Side-chain changes in a minibinder against V-type proton ATPase subunit E

A phenylalanine near the C terminus of V-type proton ATPase subunit E closes a short hydrophobic run, just ahead of two glutamates. It belongs to the largely helical site addressed here by an 83-residue minibinder. All structures and effects on binding are computed from models of the complex rather than measured.

Target sequence: MQGIAKIKEKIFEEATEQKNRIIEKAKKEAAEILEKARKQAVQLEAEAEKKAKKVAREEKRKILSIAELEERKRYLEAKQALINEAFVRAENKLLNLEPEKYRDLVYRMILAAAVDGNEEIIVSEADKEKITPELLERVNEALKKQGKAGNIRFSGEKRAIKGGFILKSATVEINCTFDYLLKVQREELETEVARILFEE

Starting binder: SDEGLTGPERRFRFLAEVASEGDLSDRVDFIAELFQIFLVRHLRRRANRADGLPYDDSADLAAIERFFRESKAIFRAKRAARQ

Folding the sequences together gives this model.
């Protein structure tokens, strides 16, 4: 009886040791799987954080770049508005020159524009007090000294002219009105006006 | 003062100063004088072209440059006086 009981006890001990070795091997393999998964999770989280930071920096750069372009656009619009205002005000100053200064300007303009000195001058009704027969006498005297006819005379033709005049011959009209002459020179004048407004 | 302003803030402050009524009025006076020079110059250029003459406005260009030189000095003096 004691010998059979000892044999049974050894069989159960060996089976228990085998069971324990199988369980320990399974626990070790499970621990290795969990550690590998944990390391992968840490690596994926770090990569995701790095990508998120990169995307955030790129979006910030884009937002700042757009804001800079918008500020530049607003600045250029403000400059152009100021140029336009200055043109309006300066043209009004020409229209409202003191009569003697207005006549001096018209004198210089007729001398520059006249071709042969036989032209008619068309002036507005409002300018008749400033563009006088005495002014034309001065013009004609100066044209004669230049070797021209010296026969500039008033036209009976009426036109709506804000400031300046029109010289007319049988073959051509020369538009010497302020608004026309400023308009045809607008691009060149804008450069020079910007110098006066914005350069020190 | 411009201390603590960004580049855009300084640019817009300068425009606001130019747009001030006193400063703009002074600049407009010189623009109106420039317009008179350009009115006469344009008519001379047209006349020379019509006559087939060489296009030479060197005297007018010299007058324009002299005008700008003189206007700069006046603008600086008026700004200094306003402070």
């Amino acid at each position: 009886m004691q010998g059979i009981a000892k044999i049974k006890e050894k069989i159960f001990e060996e089976a228990t040791e085998q069971k324990n070795r199988i369980i320990e091997k399974a626990k070790k393999e499970a621990a290795e799987i969990l550690e590998k998964a944990r390391k992968q999770a840490v690596q994926l989280e770090a990569e995701a954080e790095k990508k998120a930071k990169k995307v955030a920096r790129e979006e910030k750069r884009k937002i700042l770049s757009i804001a800079e372009l918008e500020e530049r656009k607003r600045y250029l619009e403000a400059k152009q508005a100021l140029i336009n205002e200055a043109f309006v005000r300066a043209e009004n100053k020409l229209l409202n020159l003191e009569p003697e200064k207005y006549r001096d300007l018209v004198y210089r303009m007729i001398l520059a524009a006249a071709v042969d000195g036989n032209e008619e001058i068309i002036v507005s009704e409002a300018d008749k007090e400033k563009i006088t027969p005495e002014l034309l006498e001065r013009v004609n005297e100066a044209l004669k000294k230049q070797g021209k006819a010296g026969n500039i005379r008033f036209s009976g033709e009426k036109r709506a002219i804000k400031g300046g005049f029109i010289l007319k011959s049988a073959t051509v009209e020369i538009n010497c009105t302020f608004d026309y002459l400023l308009k045809v020179q607008r691009e060149e004048l804008e450069t020079e006006v910007a110098r006066i407004l914005f350069e020190e | 003062s411009d201390e603590g302003l960004t580049g855009p803030e300084r640019r817009f402050r300068f425009l606001a100063e130019v747009a001030s009524e006193g400063d703009l009025s002074d600049r407009v006076d010189f623009i109106a004088e420039l317009f008179q020079i350009f009115l006469v110059r344009h008519l001379r250029r047209r006349a020379n072209r019509a006559d087939g003459l060489p296009y030479d406005d060197s005297a007018d260009l010299a007058a324009i440059e002299r005008f700008f030189r003189e206007s700069k000095a006046i603008f600086r003096a008026k700004r200094a006086a306003r402070q």

Binder helix 1 lies against target Y75 and F198, helix 2 crosses a hydrophobic surface that includes A90, M109 and L181, and helix 3 meets the target's C-terminal end.

The first mutant makes D29->W, L39->H and R46->M in helix 2, and is predicted to be neutral for binding. W29 replaces a salt bridge to target K93 with packing, and M46 lets go of target I174. H39 leaves target M109 and F178 but hydrogen bonds to Q185, which may compensate. The start remains the running best.

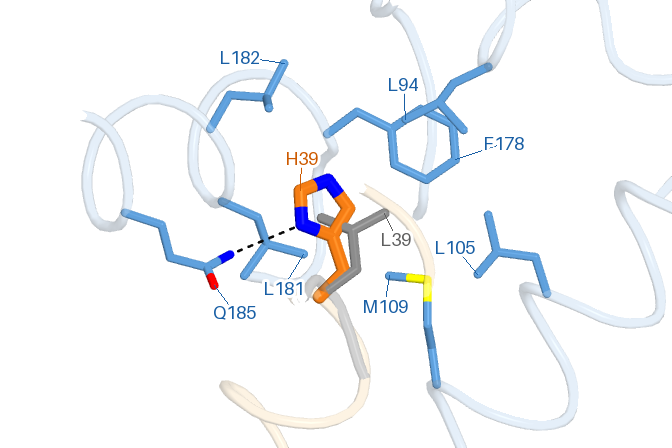
L39->H near target M109, F178, L181 and Q185, with the old side chain gray, the new one orange and target residues blue. Here and below, any dashes link polar atoms that lie close in one sampled model; the description keeps to bonds found in a majority of the models.

With H42->R and D51->R in helix 2, the modelled interaction is slightly strengthened. R42 moves from target L181 to V184 while keeping Q185. Where D51 had no stable partner, R51 reaches target V115, despite the like charge of nearby K148. Longer reach may help at either position, and both changes enter the running best.

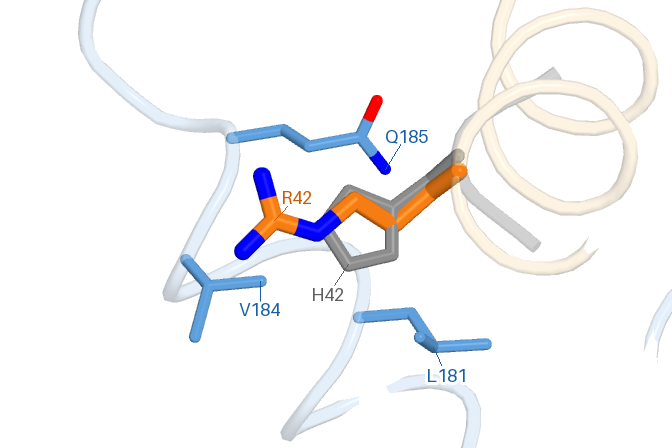
H42->R beside target L181, V184 and Q185.

If L15->D, I31->W and A47->I are introduced, binding is expected to weaken. In helix 1, D15 keeps target Y75 but loses A78, K79 and F198, plausibly because a short, charged side chain suits that patch poorly. W31 exchanges target A90 for A86, and I47 exchanges A113 for V115. None is kept.

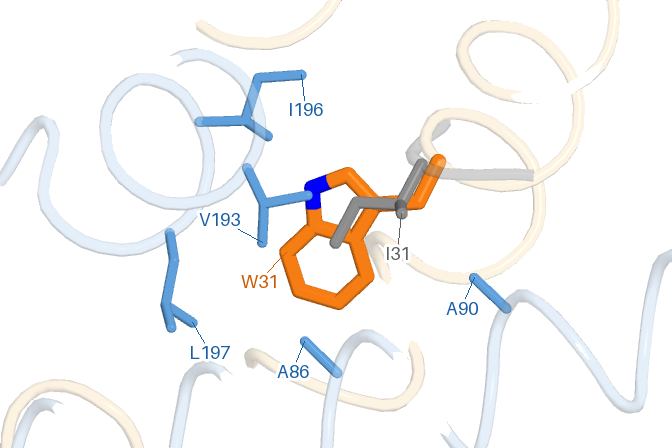
I31->W among target A86, A90, V193, I196 and L197.

Combining E21->Q, I31->W and F35->M makes no clear difference to predicted binding. Q21 gives up the salt bridge to target R89. M35 loses target L189, but the bulky W31, a helical turn away, now reaches it and may cover for the loss. The running best stands.

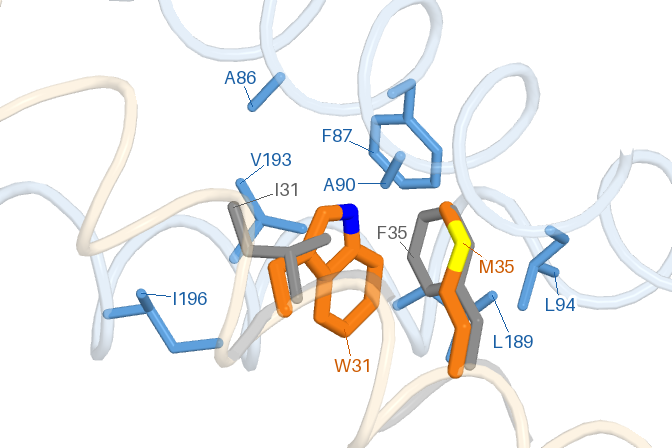
I31->W and F35->M against target F87, A90, L189 and V193.

For F12->M with L39->S, the computed verdict is neutral. In helix 1, M12 holds target Y75 but releases R74. S39 trades all of leucine's hydrophobic packing for hydrogen bonding to target Q185, again suggesting a polar alternative at this position. Neither change is carried forward.

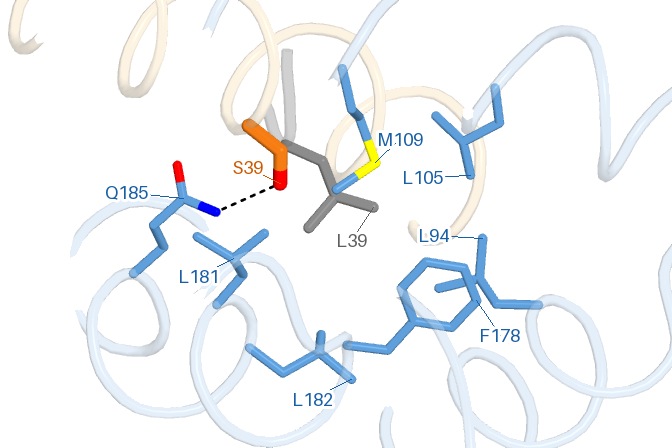
L39->S near target M109, F178, L182 and Q185.

In the mutant with V28->A, A32->V and R42->Y, the modelled interaction is preserved. The smaller A28 loses target A86 and A90, whereas V32 adds target K93 and L94, and the Y42 ring adds L181. Packing lost and gained along helix 2 may cancel, and the running best is unchanged.

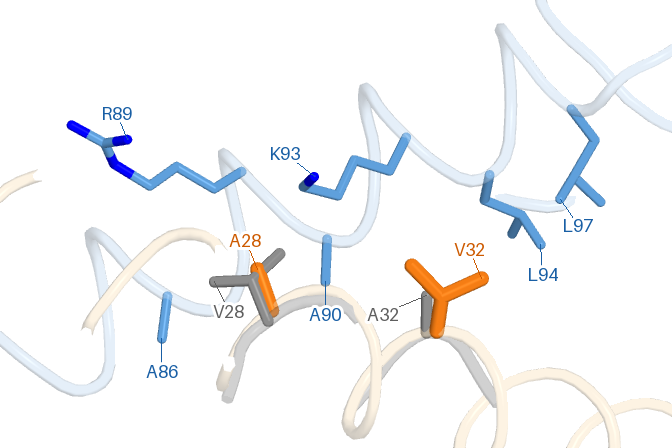
V28->A and A32->V facing target A86, R89, A90, K93 and L94.

If the binder takes F12->Y, F35->N and L39->H, binding is predicted to stay about the same. Y12 hydrogen bonds to the target backbone at E71 and Y75, and H39 to target Q185. N35 only grazes the hydrophobic pocket that phenylalanine occupied, and the contacts do not readily explain why this costs so little. The changes are set aside.

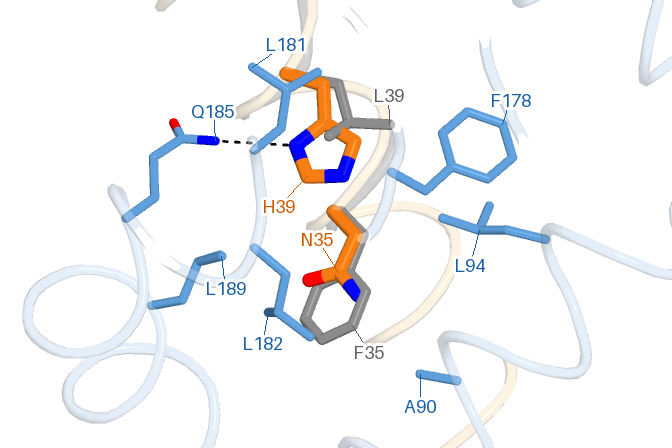
L39->H and F35->N near target A90, L94, L181, Q185 and L189.

The pair R41->Y and R44->W brings a predicted loss in binding. Y41 cannot form arginine's salt bridge to target E188 and merely brushes Q185. W44 gains packing against target L111 and A112, while binder Q36 loses its hydrogen bond to target R108. The lost polar links may outweigh the new packing, and both arginines stay.

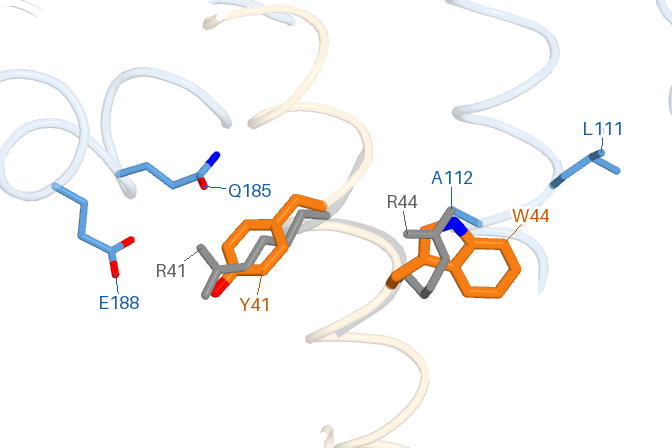
R44->W and R41->Y with target L111, A112, Q185 and E188.

Together, P8->L, R42->Y and F68->H are computed to stabilize binding. In helix 1, L8 extends proline's contact with target E71 to R72 and Y75, and in helix 2, Y42 adds target L181. In helix 3, H68 retains ring packing against target E192, R195 and I196 while gaining a hydrogen bond to E192. Y42 also appeared in a neutral mutant, but no change is isolated. All three enter the running best.

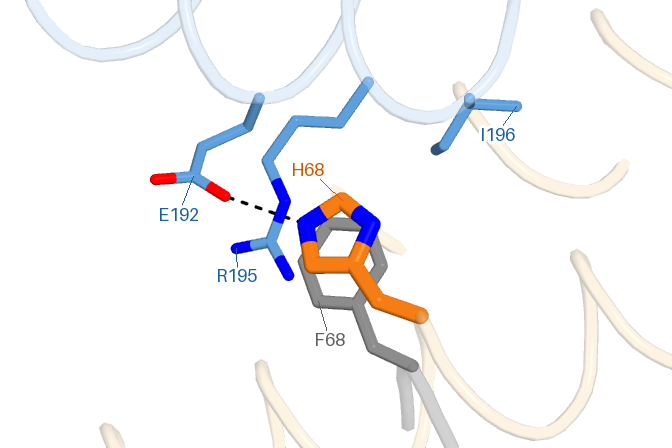
F68->H against target E192, R195 and I196.

With L15->M and L43->M, the predicted interaction is maintained. M15 keeps leucine's partners and adds target L82, while M43 exchanges target M109 for I174. Flexible, nonpolar methionine seems an adequate substitute at both sites, but the running best keeps its leucines.

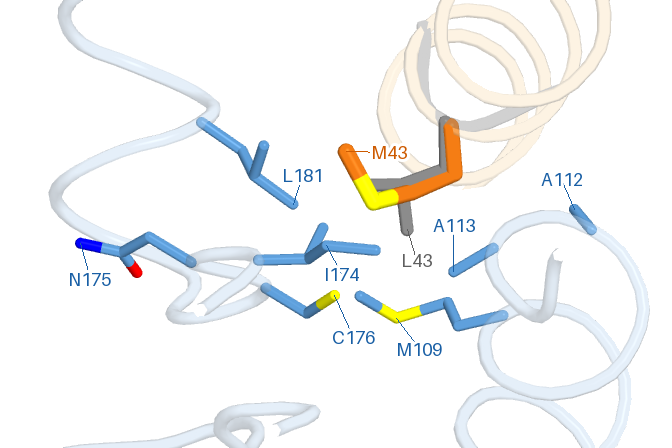
L43->M among target M109, A112, I174, C176 and L181.

Introducing F14->R, F35->L and H68->Y is expected to weaken binding. R14 largely forfeits the ring's packing against target F198 and E200, and L35 no longer reaches target F87 or V193. Y68 hydrogen bonds to target E199 but leaves E192 and I196. Since other replacements of F35 occurred in neutral mutants, positions 14 and 68 may bear more of the cost. None is retained.

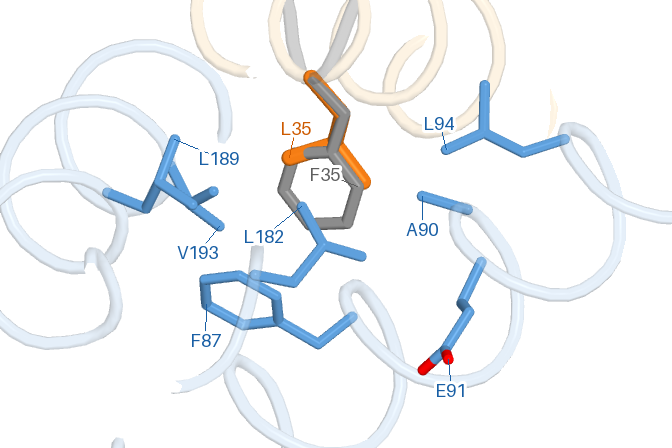
F35->L near target F87, A90, L94, L182, L189 and V193.

The changes L8->F, R51->D and K72->R give a slight loss in modelled binding. F8 has the same partners as leucine, although binder L5 loses target E68 and E71. D51 withdraws from target V115. Binder R72 keeps lysine's salt bridge to target E199 but approaches the positive R195. The cause is unresolved, and the running best stands.

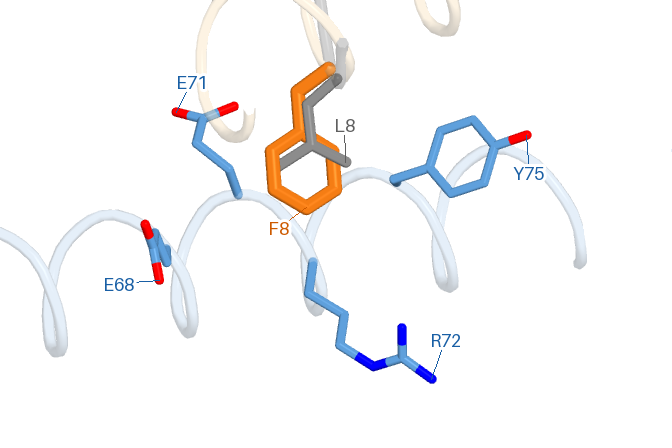
L8->F beside target E68, E71, R72 and Y75.

The mutant with L15->Y, D29->M and E65->Y is predicted to destabilize binding. Y15 hydrogen bonds to target Y75 and swaps A78 for L82, while binder F12 loses its hold on that tyrosine. M29 and Y65 remove salt bridges to target K93 and R195, respectively, so poorer charge pairing may contribute. These changes are dropped.

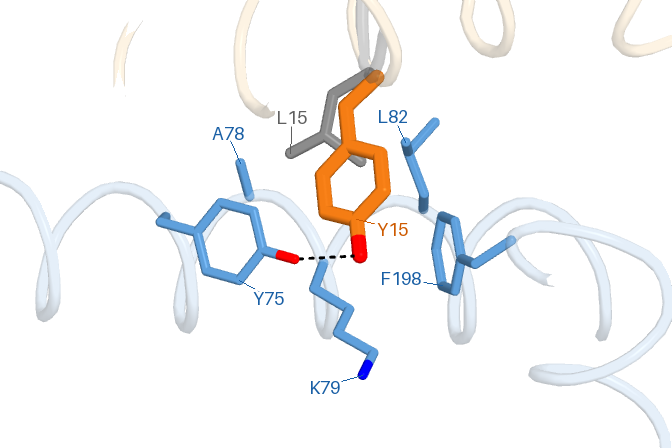
L15->Y among target Y75, A78, K79, L82 and F198.

With A32->V, V40->L and K72->R, the computed interaction is slightly strengthened. V32 adds target K93 to its contact with A90, and L40 reaches target M109 as well as R108. Binder R72 again pairs with target E199 close to R195. Modestly larger aliphatic groups may fill space along helix 2, though no change is tested alone. This mutant becomes the running best.

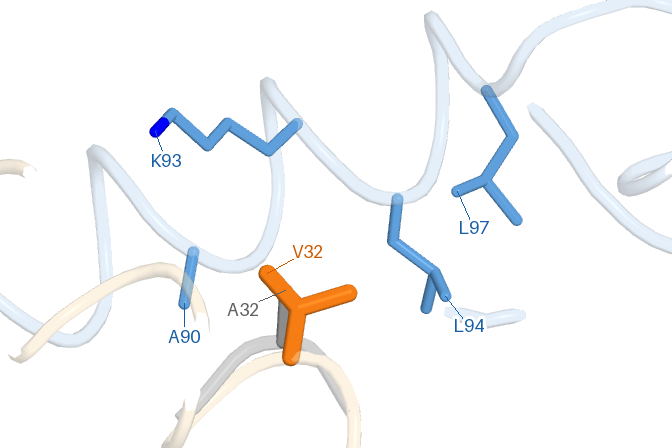
A32->V facing target A90, K93, L94 and L97.

That design is the best overall and is predicted to bind far better than the start, with a confidently modelled interface. It carries P8->L, A32->V, V40->L, H42->Y, D51->R, F68->H and K72->R.

Final binder: SDEGLTGLERRFRFLAEVASEGDLSDRVDFIVELFQIFLLRYLRRRANRARGLPYDDSADLAAIERFHRESRAIFRAKRAARQ

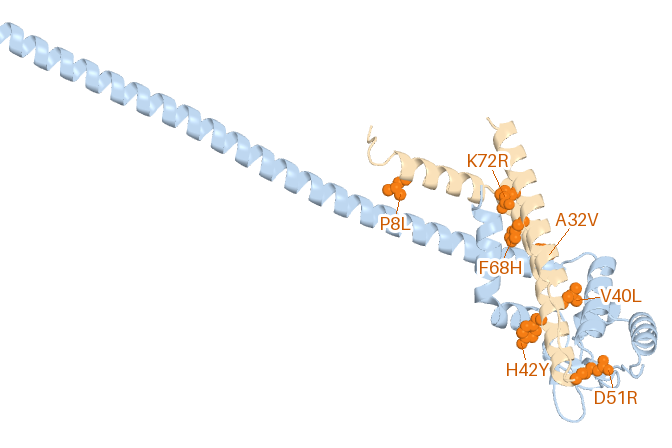
The final complex, with the target pale blue, the binder pale orange and side chains that differ from the start as orange spheres.

The predictions favor a hydrophobic face on binder helix 2, formed by I31, V32, F35, F38, L39, L40, Y42 and L43. Positions 35 and 39 can accept polar residues, at least in the combinations tried. Around this face, they favor complementary charges: binder D29 with target K93, R41 with target E188, and E65 with target R195.

On helix 1, the preferred side chains are leucine at 8 and 15 against target Y75, and phenylalanine at 14 against target F198. Elsewhere, position 51 appears to suit a side chain long enough to reach target V115, and position 68 a ring that can hydrogen bond to target E192. Because changes come in groups, the cautions are also inferences: avoid charge at 14 or 15, tyrosine at 15 or 68, and trading the salt bridges at 41 or 65 for aromatic bulk.